Researcher: The target is a DUF2617 domain-containing protein: MTDPDPHLIDPALLPTPFTAAEIRDAIGNGTTIHLLLEGPDGPLGEHVNRYHDVDDEGATLDRWSVEDPKAVVSNRVTWLELQGHSAFDPETTSVSTVSLTTPLGALTCRRYDTVDGVFWFSVDHPGMPVQFESDGLRTTVLSIERD

The starting minibinder is: MKLKLKVVPVEEGEESSSNGYDVKLFADKVEIDGVVYPISEEILEKLDKEGRIELKDGEIVIILRENEKGEEIALVFIIKGWSLNVFKFRVERE

Here is the predicted structure of the unmutated complex.
């Protein structure tokens, strides 16, 4: 008999880089993530993801563009839902280990090349990718501030 | 009340493929890459009164606000996983 793997949320998908519990522990009582969006011709803007009102099942996630900080998109998210964002199709996804220079420092990352884009996850920062590229755009984590 | 919307695209000098989305906002719908999301009269009234609506289970959020010139604009947010994309439109009321 094999033990359940908490990284496996769907037997048809790859194991996720982080479990729901690891994401919850990284967010703690709340976390603010500052992000840079870049297009082919350079920066397009910055936005913020803020997690707060944390409990065992999830958090409130507020998102806003730095240009329009009063226009906040707010919703409740679960740790399992957040884990599920990185559950990719094994038939169309390549996984490798790379070094990546980021605003958070030089990081060892698991790189996922998928049909949806390229995603870099660092074990030092469980949760969202520290950088990702999709549809000709790049998003990079500029900073992570824990409450 | 009638909310008359005009399209004020966000920097359409580049091709729409550089943003990954083709977004058009009307008083009775929003179109995203040719897919129509209806805005019923009830939902439009909510937008007018509360300044905010959600479509497609929260993946599309529309917020009304005033810009620095006092002009009313609509912000259309497209939310997909970790992504947040914003499109701005000028709006007029009748």
């Amino acid at each position: 008999m094999t033990d359940p793997d908490p990284h496996l949320i769907d037997p048809a998908l790859l194991p996720t880089p982080f479990t729901a519990a690891e994401i919850r522990d990284a967010i703690g009582n709340g976390t603010t993530i500052h992000l840079l969006l870049e297009g082919p011709d350079g920066p397009l803007g910055e936005h913020v993801n803020r997690y707060h009102d944390v409990d065992d099942e999830g958090a409130t996630l507020d998102r806003w563009s730095v240009e329009d900080p009063k226009a906040v998109v707010s919703n409740r998210v679960t740790w399992l839902e957040l884990q599920g964002h990185s559950a990719f199709d094994p038939e169309t996804t390549s996984v490798s280990t790379v070094s990546l220079t980021t605003p958070l420092g030089a990081l060892t990352c698991r790189r996922y090349d998928t049909v949806d884009g390229v995603f870099w996850f660092s074990v030092d920062h469980p949760g969202m990718p520290v950088q990702f590229e999709s549809d000709g755009l790049r998003t990079t984590v500029l900073s992570i501030e824990r409450d | 009340m009638k909310l008359k919307l005009k399209v004020v695209p966000v920097e359409e000098g580049e091709e729409s493929s550089s943003n990954g989305y083709d977004v058009k906002l009307f008083a009775d719908k929003v179109e995203i890459d040719g897919v129509v999301y209806p805005i019923s009269e009830e939902i439009l009234e909510k937008l007018d009164k509360e300044g905010r609506i959600e479509l497609k289970d929260g993946e599309i959020v529309i917020i009304l606000r005033e810009n620095e010139k006092g002009e009313e604009i609509a912000l259309v947010f497209i939310i997909k996983g970790w992504s947040l994309n914003v499109f701005k439109f000028r709006v007029e009321r009748e």

Where do they meet?

Modeller: Binder Trp82 sits among target His85, Ser86, Phe119, Phe121, Met128, Pro129 and Phe132. The binder's strands cover target His47, Arg63, Trp64, Ala71 and Val73, and form salt bridges to Asp68. All structures and outcomes here are computed rather than measured, and may be mistaken.

Researcher: Binder Glu14 has no steady contact, and Leu75 grazes target Asp68 and Ala71. Should serine in place of Glu14 with phenylalanine in place of Leu75 be avoided?

Modeller: Yes, predicted binding drops sharply, with no reliable pose. The ring may crowd the interface, but either substitution could be responsible.

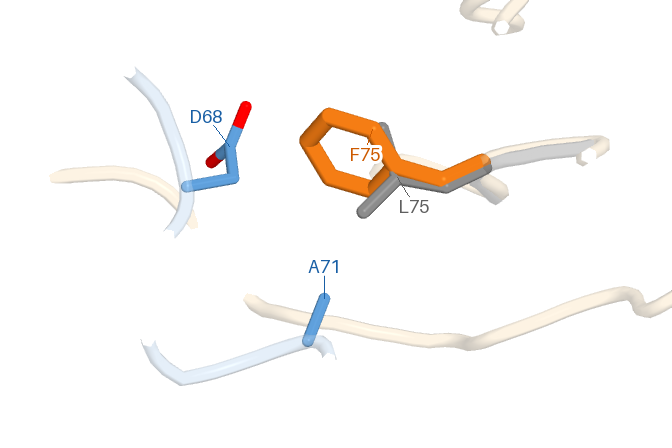
Phenylalanine in place of Leu75, overlaid on the earlier pose near target Asp68 and Ala71, with the old side chain gray, the new orange and target residues blue. These views use one predicted model apiece and draw its polar contacts as dashes; only those that persist from model to model count as bonds in the text.

Researcher: Binder Gly13 lacks a steady contact, while Ile63 brushes target Ala71, Val72 and Val73. Can valine in place of each be regarded as beneficial?

Modeller: No, the pair is predicted to be detrimental, and its placement is uncertain. A stiffer loop or a shorter reach at 63 might explain it.

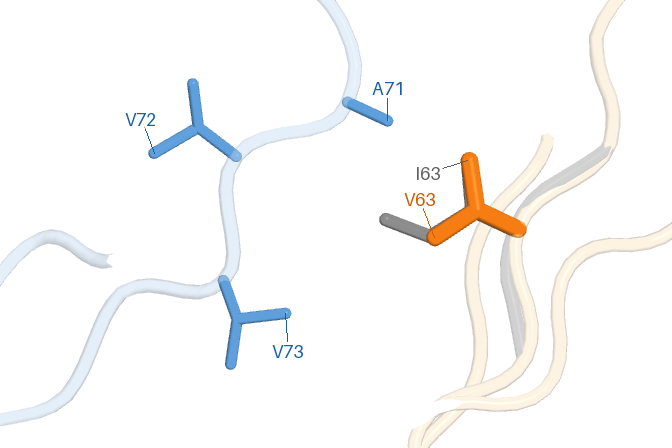
Valine in place of Ile63, overlaid on the earlier pose near target Ala71, Val72 and Val73.

Researcher: Binder Phe77 rests on target Ala71 and Val73. Tell me whether histidine in place of Phe77 gains or loses affinity.

Modeller: It gains predicted affinity and becomes the current lead. His77 keeps target Val73, and binder Leu75 settles against target Asp68. A smaller, more polar ring may let the strand sit better.

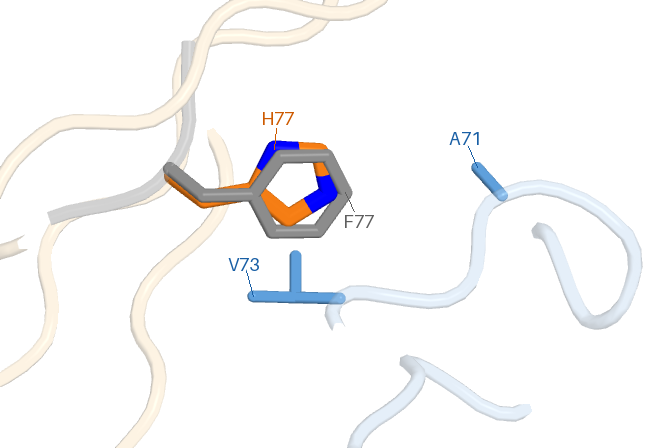
Histidine in place of Phe77, with target Ala71 and Val73.

Researcher: On that strand, Ile79 also touches target Val73. Tell me if valine in place of Ile79 compromises binding.

Modeller: It doesn't; modelled binding strengthens, making this the current lead. Val79 lies against target Arg63 instead, suggesting that the shorter branched side chain fits more comfortably.

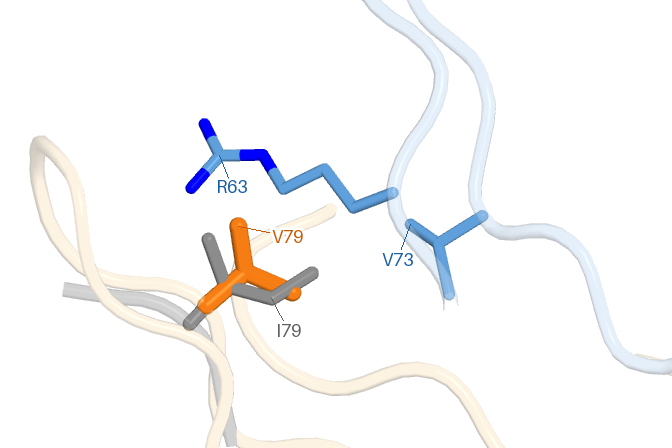
Valine in place of Ile79, with target Arg63 and Val73.

Researcher: Binder Ile63 now rests on target Ala71. Does arginine in place of Ile63 improve binding?

Modeller: No, predicted binding is far worse, and no dependable pose emerges. A long, charged side chain probably suits this small nonpolar patch poorly.

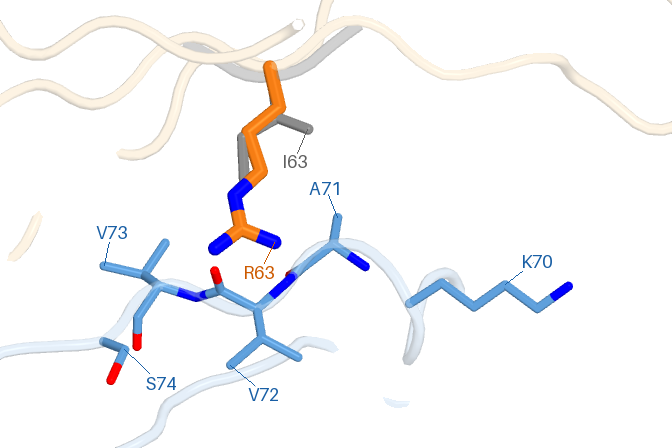
Arginine in place of Ile63, overlaid on the earlier pose beside target Lys70 through Ser74.

Researcher: Asn19, in a binder loop, touches target Leu44. Should isoleucine in place of Asn19 be avoided?

Modeller: Not necessarily; it's predicted to be neutral, and isn't kept. Ile19 meets target Leu137, while binder Lys80 loses its salt bridge to target Asp135. The changes may offset each other.

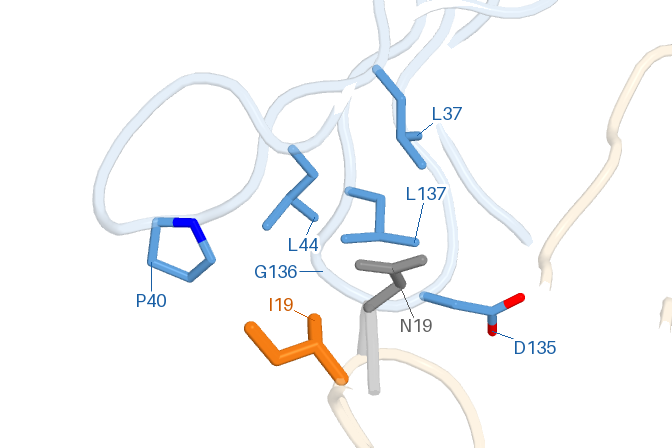
Isoleucine in place of Asn19, with target Leu44, Asp135 and Leu137.

Researcher: The current lead still has that bridge to target Asp135. Can histidine in place of Lys80 be considered beneficial?

Modeller: No, it is computed to be detrimental. Histidine, shorter and mostly uncharged, finds no lasting contact. The lost bridge may contribute, though the previous variant sheds it without a net cost.

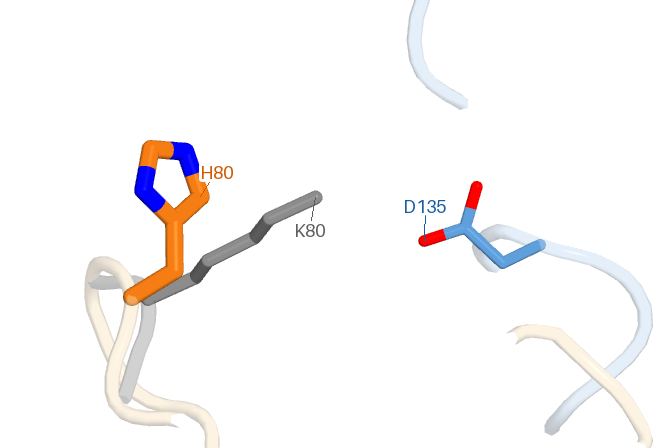
Histidine in place of Lys80, with target Asp135.

Researcher: Binder Val79 touches target Arg63, and Leu84 covers target His47, Arg63 and Trp64. With leucine in place of Val79 and tryptophan in place of Leu84, is affinity gained or lost?

Modeller: A great deal is lost in the prediction. Trp84 keeps the same partners, but Leu79 only skims target Arg63 and Val73. Although binder Trp82 gains contacts, hydrogen bonds to target Val72 and Arg63 disappear, as does Leu75's packing on target Asp68. The combined bulk may shift the binder's sheet.

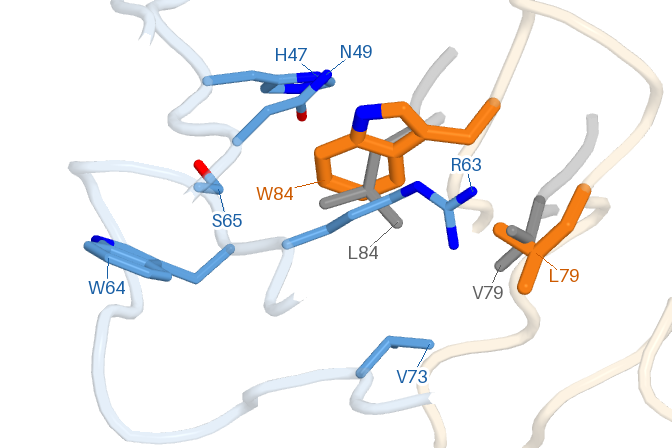
Tryptophan in place of Leu84 and leucine in place of Val79, with target His47, Arg63, Trp64 and Val73.

Researcher: Binder Gly81 hydrogen-bonds through its backbone to target Arg63, and Asn85 grazes target Leu37 and Leu137. Tell me if lysine in place of Gly81 with histidine in place of Asn85 compromises binding.

Modeller: It doesn't; predicted binding strengthens, and both enter the current lead. Lys81 lies against target His85 and hydrogen-bonds to its backbone, while the binder's own His85 meets target Leu37. The backbones of binder Lys80 and Leu84 bond to target Arg63 and His47 respectively, although the bridge to target Asp135 goes. Closer seating may explain the gain, but this variant cannot apportion credit.

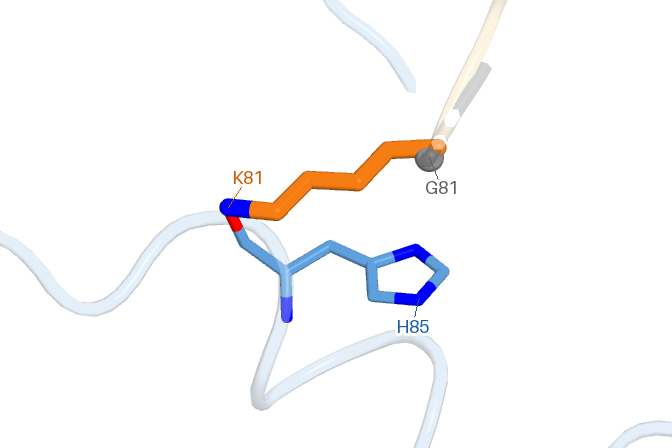
Lysine in place of Gly81, with target His85.

Researcher: Binder Glu54 brushes target Ser74, and Arg65 lies on target Lys70 and Ala71. Does leucine in place of Glu54 with glutamine in place of Arg65 improve binding?

Modeller: No, it's roughly neutral in the model, so the current lead stands. Leu54 has no steady partner and Gln65 keeps both contacts, suggesting neither charge is essential.

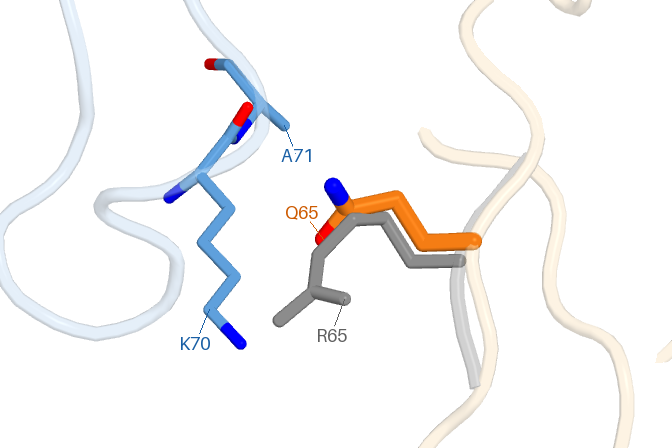
Glutamine in place of Arg65, with target Lys70 and Ala71.

Researcher: Binder Leu75 touches target Asp68, and binder His85 touches target Leu37. Should valine in place of Leu75 with glutamine in place of His85 be avoided?

Modeller: Yes, expected binding drops. Val75 moves to target Ala71, and Gln85 hardly reaches target Leu37 and Leu137. Binder Leu84 trades target His47 for Val73, and binder Arg65 takes over Lys88's bridge to target Asp68. Either substitution could be unsettling the strands.

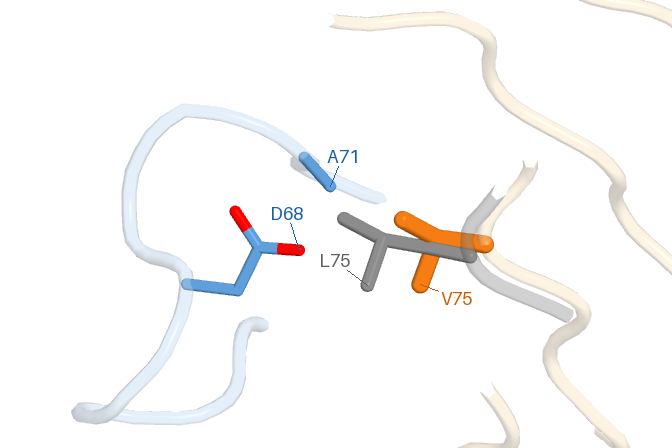
Valine in place of Leu75, with target Asp68 and Ala71.

Researcher: Binder Lys81 packs and hydrogen-bonds against target His85. Can restoring glycine in place of Lys81 be regarded as beneficial?

Modeller: No, the prediction is unfavorable. Gly81 regains its backbone bond to target Arg63, but binder Lys80 loses its own, and position 81 no longer touches target His85. This isolates the lysine's contribution and suggests that a side chain here helps seat the loop.

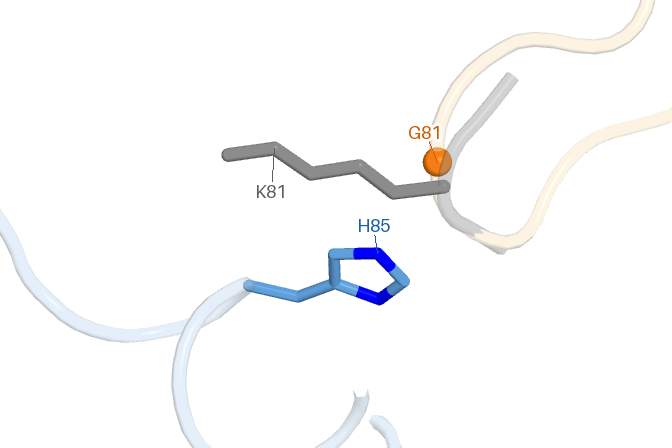
Glycine in place of Lys81, with target His85.

Researcher: Binder Arg65 still touches target Lys70 and Ala71. Tell me whether leucine in place of Arg65 gains or loses affinity.

Modeller: Neither; computed affinity is about the same, and arginine stays. Leu65 keeps only target Ala71, and binder Asn19 leaves target Leu44. Modest packing without a charge seems sufficient at 65.

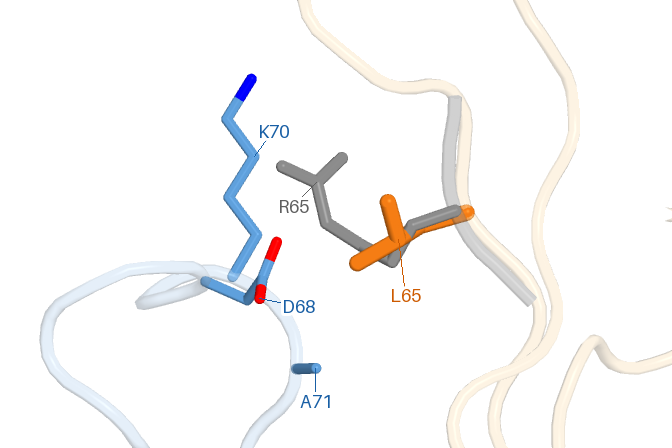
Leucine in place of Arg65, with target Asp68, Lys70 and Ala71.

Researcher: Binder Glu54 skims target Ser74, and Ile63 sits on target Ala71. Tell me if methionine in place of Glu54 with serine in place of Ile63 compromises binding.

Modeller: Yes, modelled binding is compromised. Met54 makes no steady contact, Ser63 scarcely reaches target Ala71, and binder Arg52 loses its hydrogen bond to target Val72's backbone. Lost nonpolar packing at 63 is a plausible cause, though it isn't isolated.

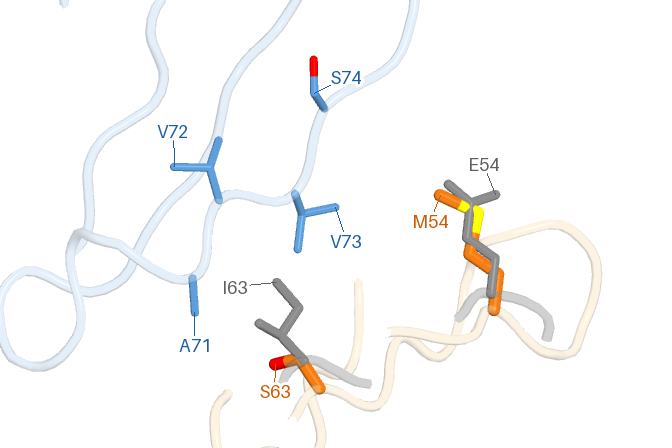
Serine in place of Ile63 and methionine in place of Glu54, with target Ala71 through Ser74.

Researcher: Binder Ser18 grazes target Leu44, and Lys81 holds target His85. Does threonine in place of Ser18 with glutamine in place of Lys81 improve binding?

Modeller: No, the prediction is roughly neutral, and neither is kept. Thr18 has no stable contact. Gln81 packs against target His85 without the hydrogen bond, so packing may be what matters.

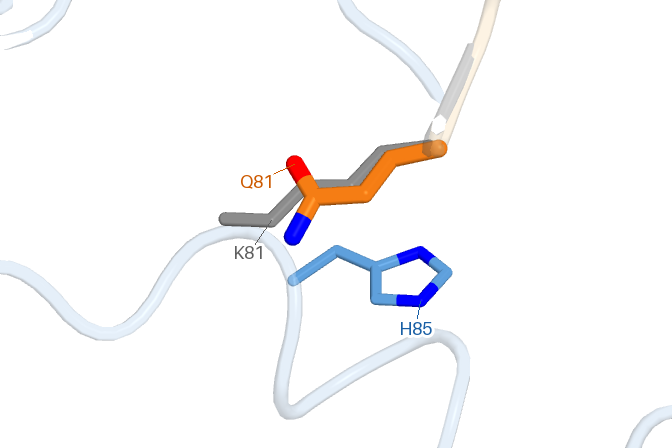
Glutamine in place of Lys81, with target His85.

Researcher: With binder Ser18 near target Leu44, and Arg65 on target Lys70 and Ala71, should tryptophan in place of Ser18 plus glutamine in place of Arg65 be avoided?

Modeller: Not necessarily; predicted binding holds level, leaving the current lead unchanged. Trp18 reaches target Pro40, and Gln65 keeps arginine's partners. The new contact may be too peripheral to help.

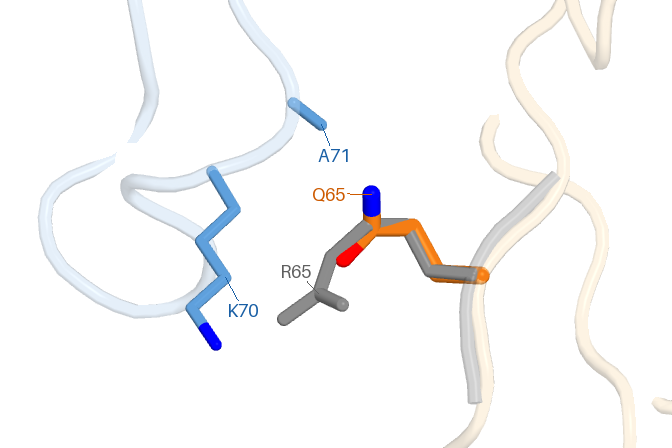
Glutamine in place of Arg65, with target Lys70 and Ala71.

Researcher: Binder Lys81 retains its packing and hydrogen bond at target His85. Can tyrosine in place of Lys81 be considered beneficial?

Modeller: No, it is predicted to be inconsequential. Tyr81 rests on target His85 and bonds through its backbone to target Arg63. Quite different side chains apparently supply this packing.

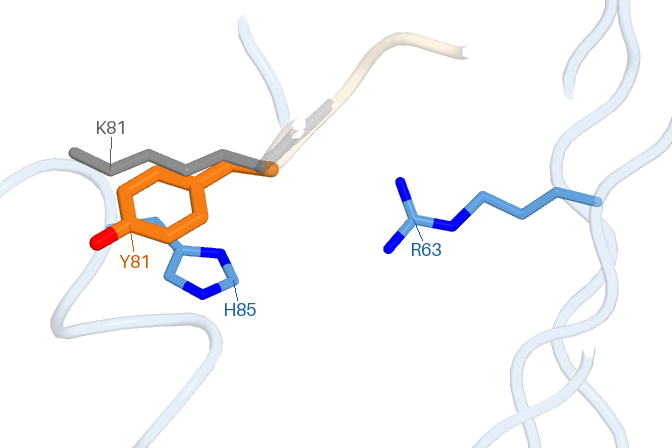
Tyrosine in place of Lys81, with target Arg63 and His85.

Researcher: Which design is best overall?

Modeller: The current lead, carrying His77, Val79, Lys81 and His85, has a confidently modelled interface and is predicted to bind far better than the start: MKLKLKVVPVEEGEESSSNGYDVKLFADKVEIDGVVYPISEEILEKLDKEGRIELKDGEIVIILRENEKGEEIALVHIVKKWSLHVFKFRVERE

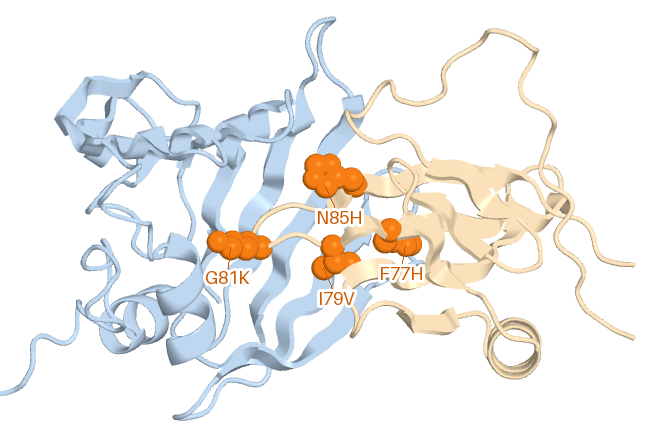
The final complex, with the target pale blue, the binder pale orange and side chains differing from the start as orange spheres.

Researcher: What does this target want from a binder?

Modeller: The predictions favor keeping binder Trp82 in the target's largely hydrophobic pocket, though it is never varied, with nearby backbone hydrogen bonds to target His47, Asn49 and Arg63. Binder Lys88 adds salt bridges to target Glu67 and Asp68. At binder position 81 they favor a side chain reaching target His85: lysine, glutamine or tyrosine rather than glycine. Along the binder's strands they prefer isoleucine at 63, histidine at 77 and compact valine at 79, while positions 18, 19 and 65 appear tolerant.

They disfavor arginine at 63 and histidine at 80. On the evidence of paired substitutions only, they also argue against shrinking Ile63, replacing Leu75, or enlarging Val79 and Leu84 together.